# Designing a minibinder against a Bacillaceae methyltransferase

The target is a predicted SAM-dependent methyltransferase from Bacillaceae.

Target sequence: MNKPIKDIKIVIGAGEYVNNPGWIHTQEEELNLLDENTWQNRFAKSSLSAILAEHVWEHLTYEEGLEGAKICWEYLKPSGYIRCAVPDGYFPDESYQEIVQVGGPGPIEYPASSHKIVHNYQTLTKMFETAGYEVKLLEYCDEQGDFRQNERNGQDGVIFRSKKYDPRNQGDELTFPSLIVDAVKSG

Starting binder: MDMTEQEIKDFVREHADYFKRELKRNGYNRYIDVDDMTEEELVDWFLEERAKHPDYDFFLFLAMLFA

The predicted pose of the binder on its target:
């Protein structure tokens, strides 16, 4: 083992994903974003280098998402970050927006039906900034629907539902992007 | 537009590992034995499940399944 033993990185809401070797993959039952007791029973405050959340925050209201971001803040080290991916409310495709809308199309037993918010880069940034984070945009659509991305180190957390890794996005056109940000605890 | 049935089969076979991960991520392994499915069983499952939602093209159907 060549890495410091105190470099703790976690994936929340992972389900059966194991997409980030060396990260601790957790389920909602073990580590609940809205129940600080589950966090304090597992981790020391200011102990986490990174938290990765792939398609978790869209299942929270804005206020719940803000509460979750504040809980994460207490457990992140200074300069630690949340890598957060959600559906993008500015992606200019009608079918995409129909799918990701609050309450989503489809049977209630399917995951899309539980969406509580459709974020865009402005609302997600505001939420994390209100909780104290500095936000870096990794993949997003702007107000005109133009897709933008910034370089990132894949070792800092792989998001499967992204331009690079989602098979749906490997053709000539982008068909299912995520809004992806790093929310950084700068202080 | 929508993919043909053959295009769907080819896409699912090409990306079988991705589809198995997404099925497990979204809890479908409670209902089907995802780890033991062959590629053809996986293809058949997606075609049968999609047939329950005839109003959706395939990528819309996937987004519904994989929130």
């Amino acid at each position: 083992m060549n890495k410091p033993i105190k470099d703790i990185k976690i994936v929340i809401g992972a389900g059966e994903y194991v997409n980030n070797p060396g990260w601790i993959h957790t389920q909602e039952e073990e580590l609940n974003l809205l129940d600080e007791n589950t966090w304090q029973n597992r981790f020391a405050k200011s102990s986490l280098s990174a938290i990765l959340a792939e398609h978790v925050w869209e299942h929270l209201t804005y206020e719940e998402g803000l509460e979750g971001a504040k809980i994460c803040w207490e457990y992140l080290k200074p300069s630690g970050y949340i890598r957060c991916a959600v559906p993008d409310g500015y992606f200019p495709d009608e079918s995409y927006q129909e799918i990701v809308q609050v309450g989503g199309p489809g049977p209630i037993e399917y995951p899309a039906s539980s969406h509580k918010i459709v974020h865009n880069y402005q609302t997600l940034t505001k939420m994390f900034e209100t909780a104290g984070y500095e936000v870096k945009l990794l993949e997003y659509c702007d107000e005109q629907g133009d897709f933008r991305q910034n370089e990132r180190n894949g070792q800092d957390g792989v998001i499967f539902r992204s331009k690079k890794y989602d098979p749906r996005n490997q053709g000539d056109e982008l068909t299912f992007p995520s809004l992806i940000v790093d929310a950084v605890k700068s202080g | 537009m929508d993919m043909t049935e053959q295009e769907i089969k080819d896409f699912v076979r090409e990306h079988a590992d991705y589809f198995k991960r997404e099925l497990k991520r979204n809890g479908y392994n409670r209902y089907i034995d995802v780890d033991d499915m062959t590629e053809e069983e996986l293809v058949d499952w997606f075609l049968e499940e999609r047939a329950k939602h005839p109003d959706y093209d395939f990528f819309l159907f996937l987004a519904m399944l994989f929130a």

All structures and outcomes described here are computed predictions, not laboratory measurements.

## Along the binder's helix 1

Q: The starting binder is the first baseline. What happens with R25K in helix 1 and L65Y in helix 3?

A: Predicted affinity decreases, so the baseline stays. The binder's Arg25 hydrogen-bonds to the target's backbone at Gly13 and Glu54 and rests against its Tyr17, while Leu65 meets target Tyr110. The variant cannot be placed reliably. Lysine may fail to reproduce arginine's hydrogen bonds, but the larger tyrosine could also be responsible.

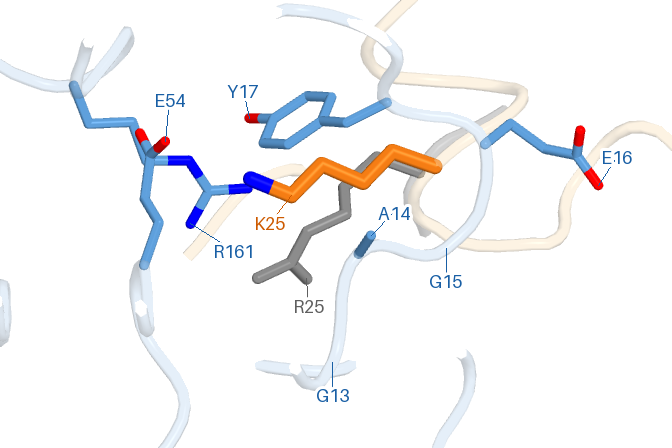
R25K laid onto the baseline's pose, with the old side chain in gray, the new one in orange and target residues, including Gly13, Tyr17 and Glu54, in blue. These views use one predicted model apiece and draw its polar contacts as dashes; the text counts only contacts that most of the models share.

Q: What does shortening a helix 1 side chain with N26A do?

A: Predicted affinity is about the same, and the substitution is not kept. The binder's Asn26 packs against target Pro111, which alanine only grazes. That packing seems to contribute little.

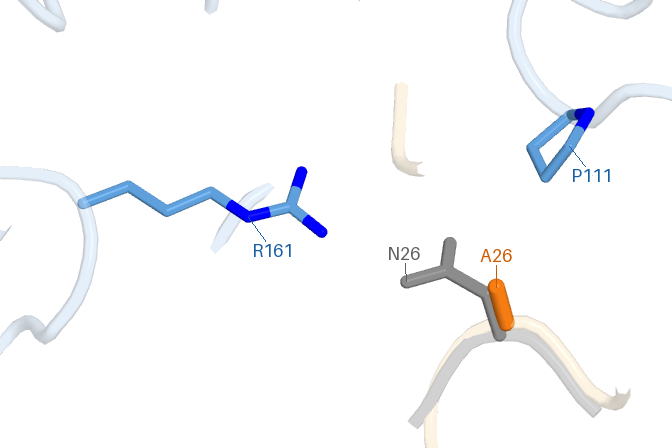
N26A beside target Pro111 and Arg161.

Q: How do H15N, R50F and D57S fare together?

A: They leave predicted affinity essentially unchanged, and the baseline stands. Binder position 15 lies against target Pro167 as either histidine or asparagine. Positions 50, in helix 2, and 57, in a loop, make no lasting target contact before or after. The binder's Arg25 picks up packing with target Glu54, to no evident benefit.

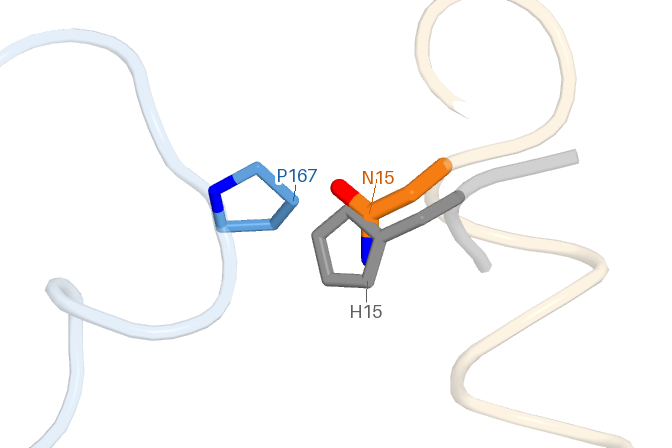
H15N next to target Pro167.

Q: What follows from pairing Y18I in helix 1 with F66W in helix 3?

A: The variant is a poorer predicted binder and is dropped. The binder's Tyr18 hydrogen-bonds to target Asp166 and packs against it and Pro167, while Phe66 bonds through its backbone to target Arg161. Isoleucine lacks tyrosine's ring and hydroxyl, a plausible cost, but with no dependable model of the new complex, tryptophan remains a suspect too.

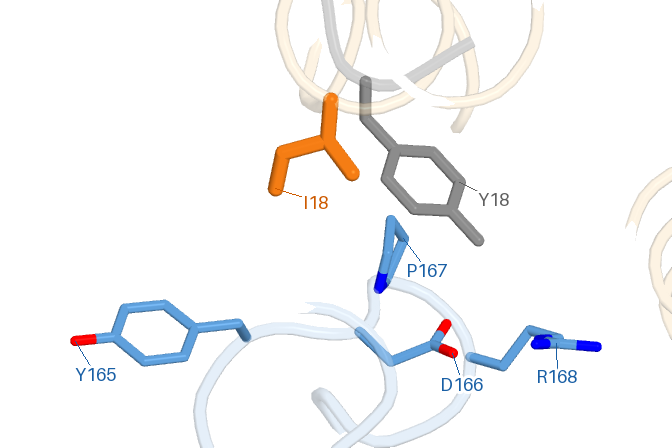
Y18I near target Asp166 and Pro167.

## Around the target's Arg161 and Arg168

Q: What if E22R alone reverses a charge on helix 1?

A: Predicted affinity decreases, and Glu22 stays in the binder. It forms a salt bridge with target Arg161 and both packs against and hydrogen-bonds to target Tyr17. The variant's placement is uncertain, but arginine presumably turns the attraction to Arg161 into repulsion.

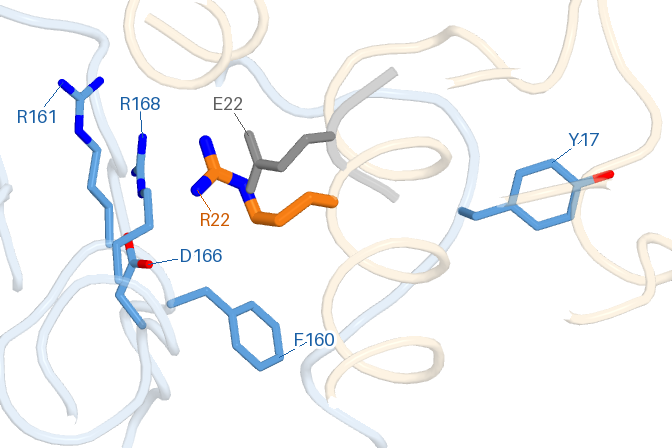
E22R with target Tyr17, Phe160 and Arg161.

Q: How does the design respond to F59W and F66M, both in helix 3?

A: It becomes a poorer predicted binder, so neither is kept. The binder's Phe59 sits against target Arg168 and Thr175, and its Phe66 backbone bonds to target Arg161. Tryptophan might be too bulky at 59, but no trustworthy pose emerges, and the two effects cannot be separated.

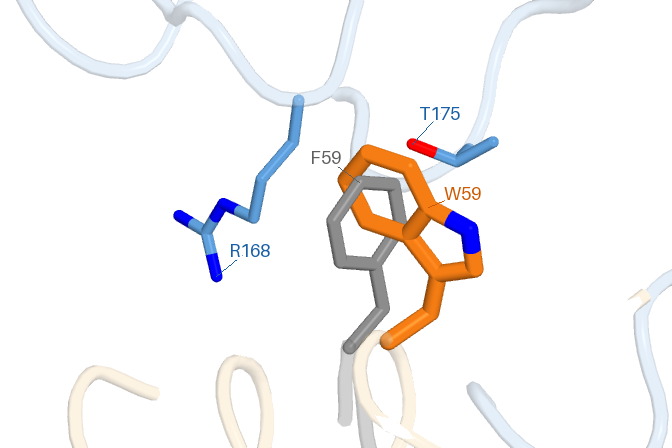
F59W beside target Arg168 and Thr175.

Q: This round combines E22S, K24H and F66Q. What is the result?

A: Predicted affinity decreases, leaving the baseline in place. Beforehand, the binder's Lys24 leans on target Glu16, and its Glu22 and Phe66 both engage target Arg161. The new contacts are unresolved. Serine cannot form a salt bridge, which fits the E22R result, although the other substitutions may contribute.

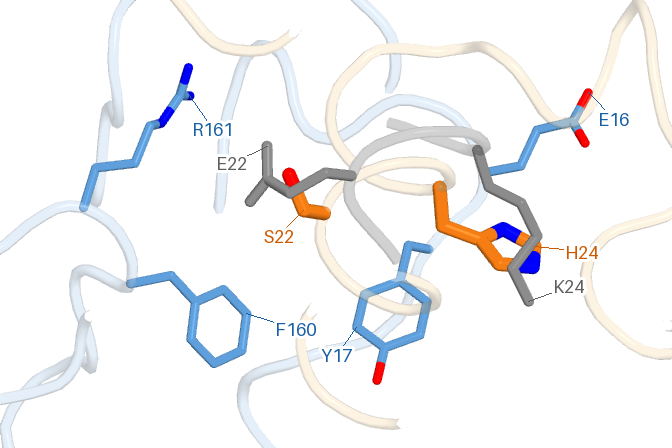
K24H and E22S near target Glu16, Tyr17 and Arg161.

Q: What about Y18K, together with E49W in helix 2?

A: This pair gives a poorer predicted binder and is set aside. It removes the binder side chains that hydrogen-bond to target Asp166 and Tyr110, respectively. Lysine could in principle pair with Asp166, but the variant has no clear binding position to show it. Losing the ring at 18 may matter, as may losing Glu49.

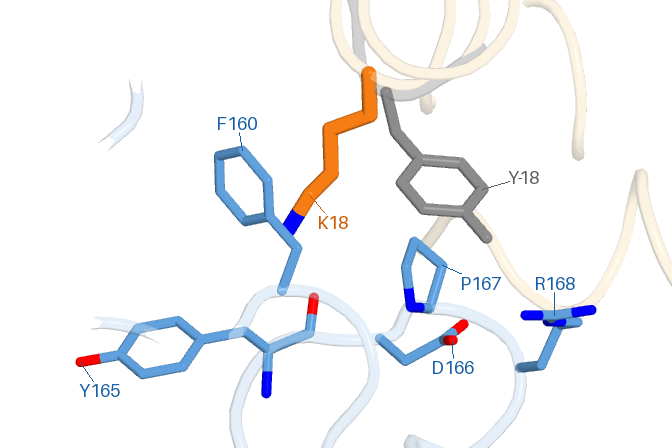
Y18K laid onto the baseline's pose, near target Phe160, Asp166 and Pro167.

Q: What happens when N26D turns an amide on helix 1 into a carboxylate?

A: Predicted affinity increases greatly, and this variant becomes the baseline. Where Asn26 simply packed against target Pro111, Asp26 forms a salt bridge with target Arg161. The binder's Arg25 also shifts: it leaves target Tyr17 and the like-charged Arg161, and trades its bond to the backbone of target Glu54 for packing and a salt bridge with that residue. Binder Lys24 now reaches Tyr17. Since aspartate is about asparagine's size and alanine made little difference, the negative charge is the likely cause.

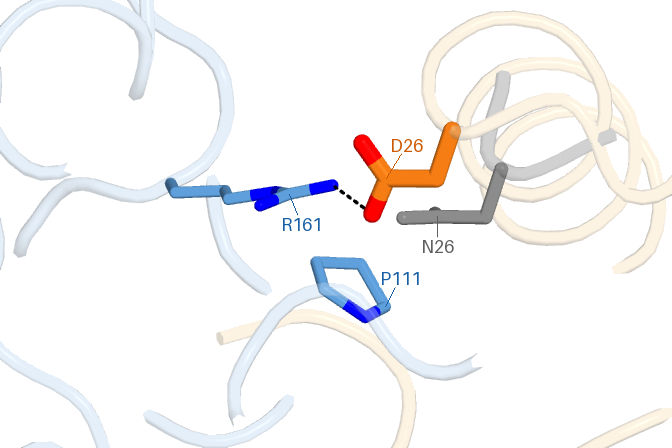
N26D beside target Pro111 and Arg161.

## Near the target's Glu54 and Tyr17

Q: With Asp26 in the binder, what do R25N and M64W do?

A: Predicted affinity decreases sharply, and both are discarded. In the baseline, Arg25 pairs with target Glu54, while Met64 in helix 3 nestles among target Ile99, Pro105, Gly106 and Tyr110. Asparagine gives up the charge and tryptophan may crowd that site, but the modelled complex is too uncertain to say which matters.

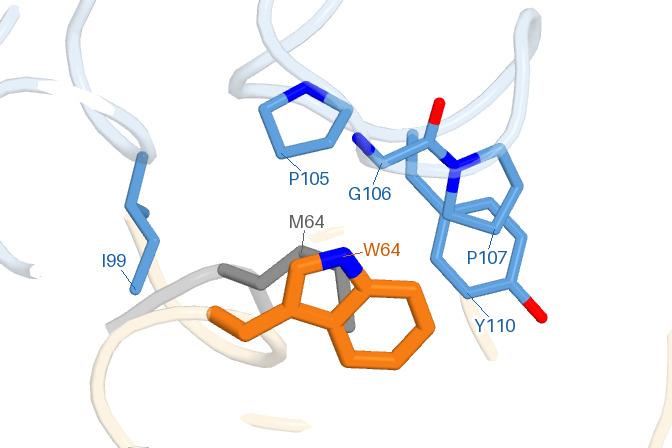
M64W among target Ile99, Pro105, Pro107 and Tyr110.

Q: How does the trio E22Q, F61S and F66V compare?

A: It yields a far poorer predicted binder, so the baseline holds. The binder's Glu22 bridges to target Arg161 despite lying near the like-charged Glu54. Its Phe61 only brushes target Tyr110, and its Phe66 bonds through the backbone to Arg161. No reliable pose is found for the variant. Losing the charge at 22 is again a plausible cause, though removing the phenylalanines could also unsettle helix 3.

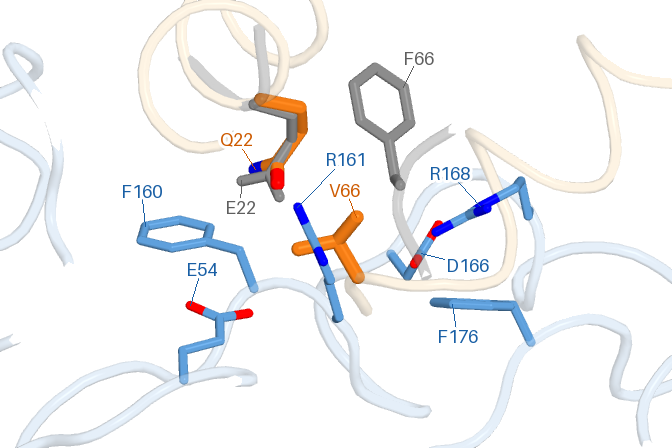
E22Q and F66V laid onto the baseline's pose, near target Glu54, Arg161 and Arg168.

Q: What comes of R21M and K24W, which replace positive residues on helix 1?

A: Predicted affinity decreases by a wide margin, and neither is retained. Like Arg21, the binder's Met21 meets target Tyr17 and Phe160, but it touches Val18 instead of Asn19. Trp24 keeps the lysine's contact with target Glu16 and loses Tyr17.

Elsewhere in the binder, Arg25 gives up its salt bridge with target Glu54, returning to that residue's backbone and to Tyr17. Binder Asn29 loses a hydrogen bond to target Glu16, while Glu22 gains one to target Tyr17. The new side chains may be disturbing this polar network.

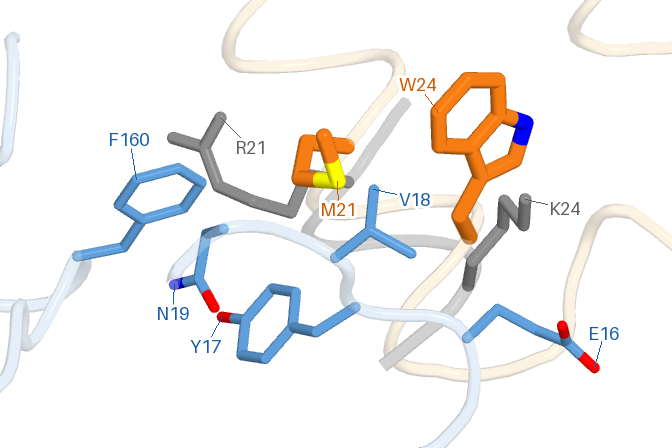
R21M and K24W with target Glu16, Tyr17, Val18, Asn19 and Phe160.

## The packing faces of the binder's helices 1 and 3

Q: What is the effect of Y18W, A63I and M64L together?

A: The result is a far better predicted binder and the new baseline. The binder's Trp18 keeps tyrosine's packing against target Asp166 and Pro167, adds Phe160, and hydrogen-bonds to the Phe160 backbone instead of to Asp166. Ile63 extends alanine's contacts with target Ile99 and Phe176 to Thr175. Leu64 stays on target Ile99 and Tyr110, exchanging Pro105 and Gly106 for Pro107.

Among other shifts, binder His15 gains a hydrogen bond to target Gln170, and binder Arg25 is again close to target Arg161. Fuller nonpolar packing probably helps, but no single substitution can take the credit.

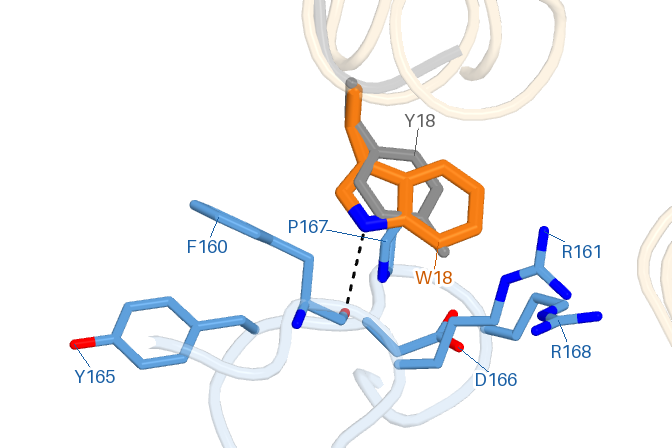
Y18W near target Phe160, Asp166 and Pro167.

Q: On this baseline, where do R21G and K24L lead?

A: Predicted affinity increases, and both join the baseline. The binder's Arg21 by now only skims target Tyr17, Asn19 and Phe160, so glycine, which still grazes Tyr17, gives up little. Leu24 keeps lysine's packing against target Glu16 and Tyr17 and adds a backbone-to-backbone hydrogen bond with Glu16, while binder Arg25 loses its bond to the backbone of target Glu54.

R21M with K24W removed the same charges from an earlier baseline, so size and shape may explain the difference. Smaller residues perhaps let the helix settle closer.

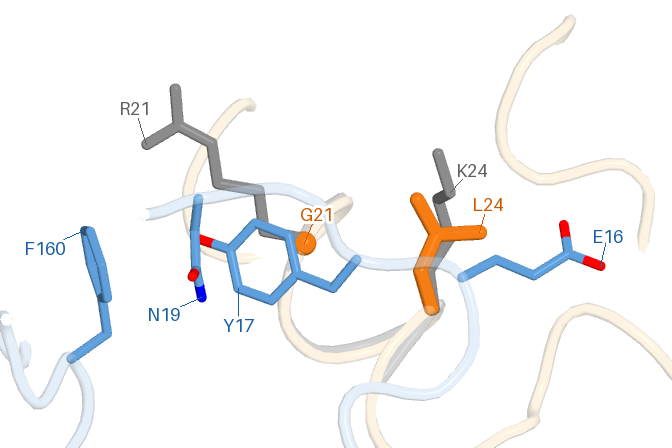
K24L and R21G with target Glu16, Tyr17, Asn19 and Phe160.

Q: What changes with F11Y in helix 1, plus F59M and F66L?

A: Predicted affinity hardly moves, and the baseline is unchanged. The binder's Tyr11 still packs against target Pro167 and adds hydrogen bonds to the backbone there and at Arg168. Met59 rests on target Arg168, whereas Phe59 only brushed Thr175. The Leu66 backbone bonds to target Arg168 as well as Arg161. Binder Trp18 gains a bond to the backbone of target Tyr165, but Leu24 loses its bond to target Glu16. The contacts do not explain why the additions bring no net gain.

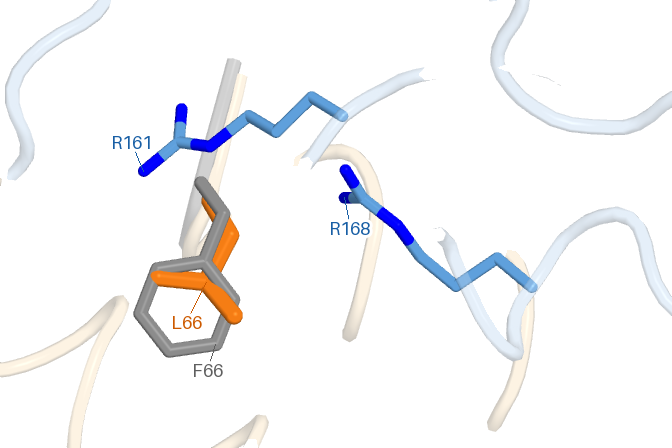
F66L beside target Arg161 and Arg168.

## The binder's helix 2 and loops

Q: How do F46L and R50K in helix 2 fare with H53F in the following loop?

A: They make a much poorer predicted binder and are not carried forward. The binder's Phe46 and Arg50 have no consistent target contact, but His53 packs against target Pro107 and Tyr110 and hydrogen-bonds to the latter. Phenylalanine's side chain cannot make that bond. This is only a possible cause, since the variant's pose is unresolved and the helix 2 substitutions might affect the fold.

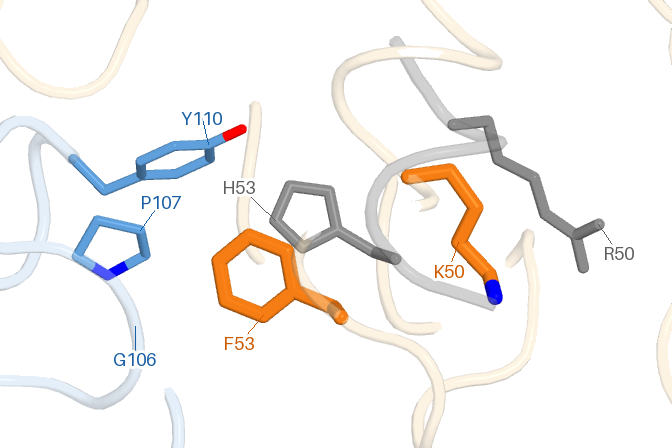
H53F and R50K with target Gly106, Pro107 and Tyr110.

Q: What does N29S do in the loop after helix 1?

A: Predicted affinity stays about level, so the binder keeps Asn29. Both asparagine and serine hydrogen-bond to target Glu16, suggesting that either small polar side chain serves.

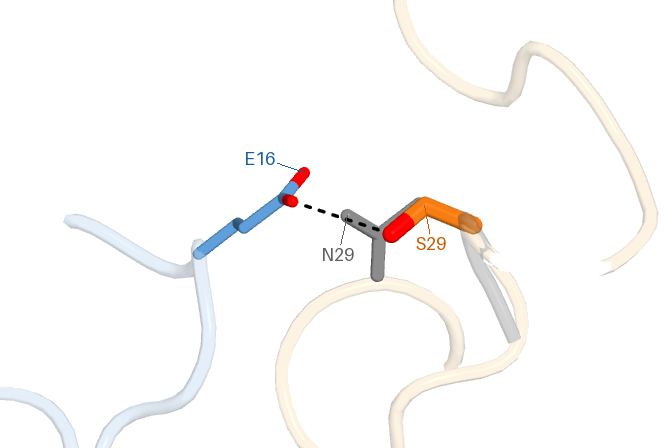
N29S next to target Glu16.

## What this target wants from a binder

The best design overall carries Y18W, R21G, K24L, N26D, A63I and M64L. It is a far better predicted binder than the start, and its interface is modelled with confidence.

Final binder: MDMTEQEIKDFVREHADWFKGELLRDGYNRYIDVDDMTEEELVDWFLEERAKHPDYDFFLFLILLFA

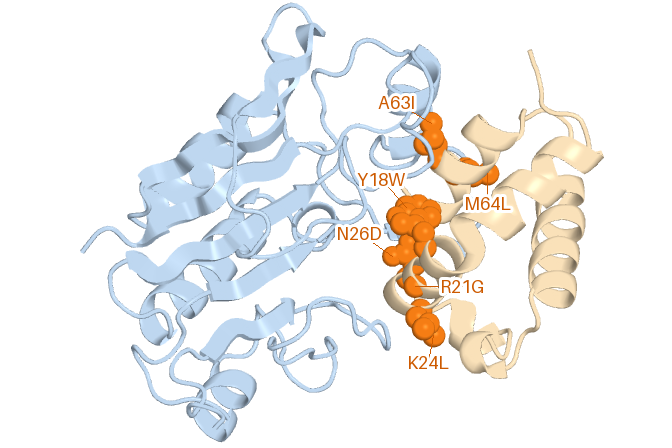
The whole final complex, with the target in pale blue, the binder in pale orange and the side chains that differ from the start as orange spheres.

The predictions most clearly favor negative side chains at binder positions 22 and 26, facing target Arg161; single substitutions support both. Less directly, they favor keeping Arg25 to pair with target Glu54.

Combined substitutions point to an aromatic hydrogen-bond donor at binder position 18, with tryptophan spanning target Phe160, Asp166 and Pro167. They also favor branched nonpolar residues at 63 and 64 against target Ile99, Tyr110 and Phe176, and glycine at 21 with leucine at 24 beside target Glu16 and Tyr17. The binder's Glu49 and His53 seem worth keeping as hydrogen-bond partners for target Tyr110. Binder position 66 bonds through its backbone and tolerates leucine in one combination, while its other replacements appear only in poorer predicted binders with additional substitutions.

The predictions argue against reversing the charge at binder position 22. More tentatively, they disfavor neutralizing it, replacing Arg25, losing the ring at 18, or placing tryptophan at 24, 49, 59, 64 or 66. Added hydrogen bonds alone do not ensure that predicted affinity increases.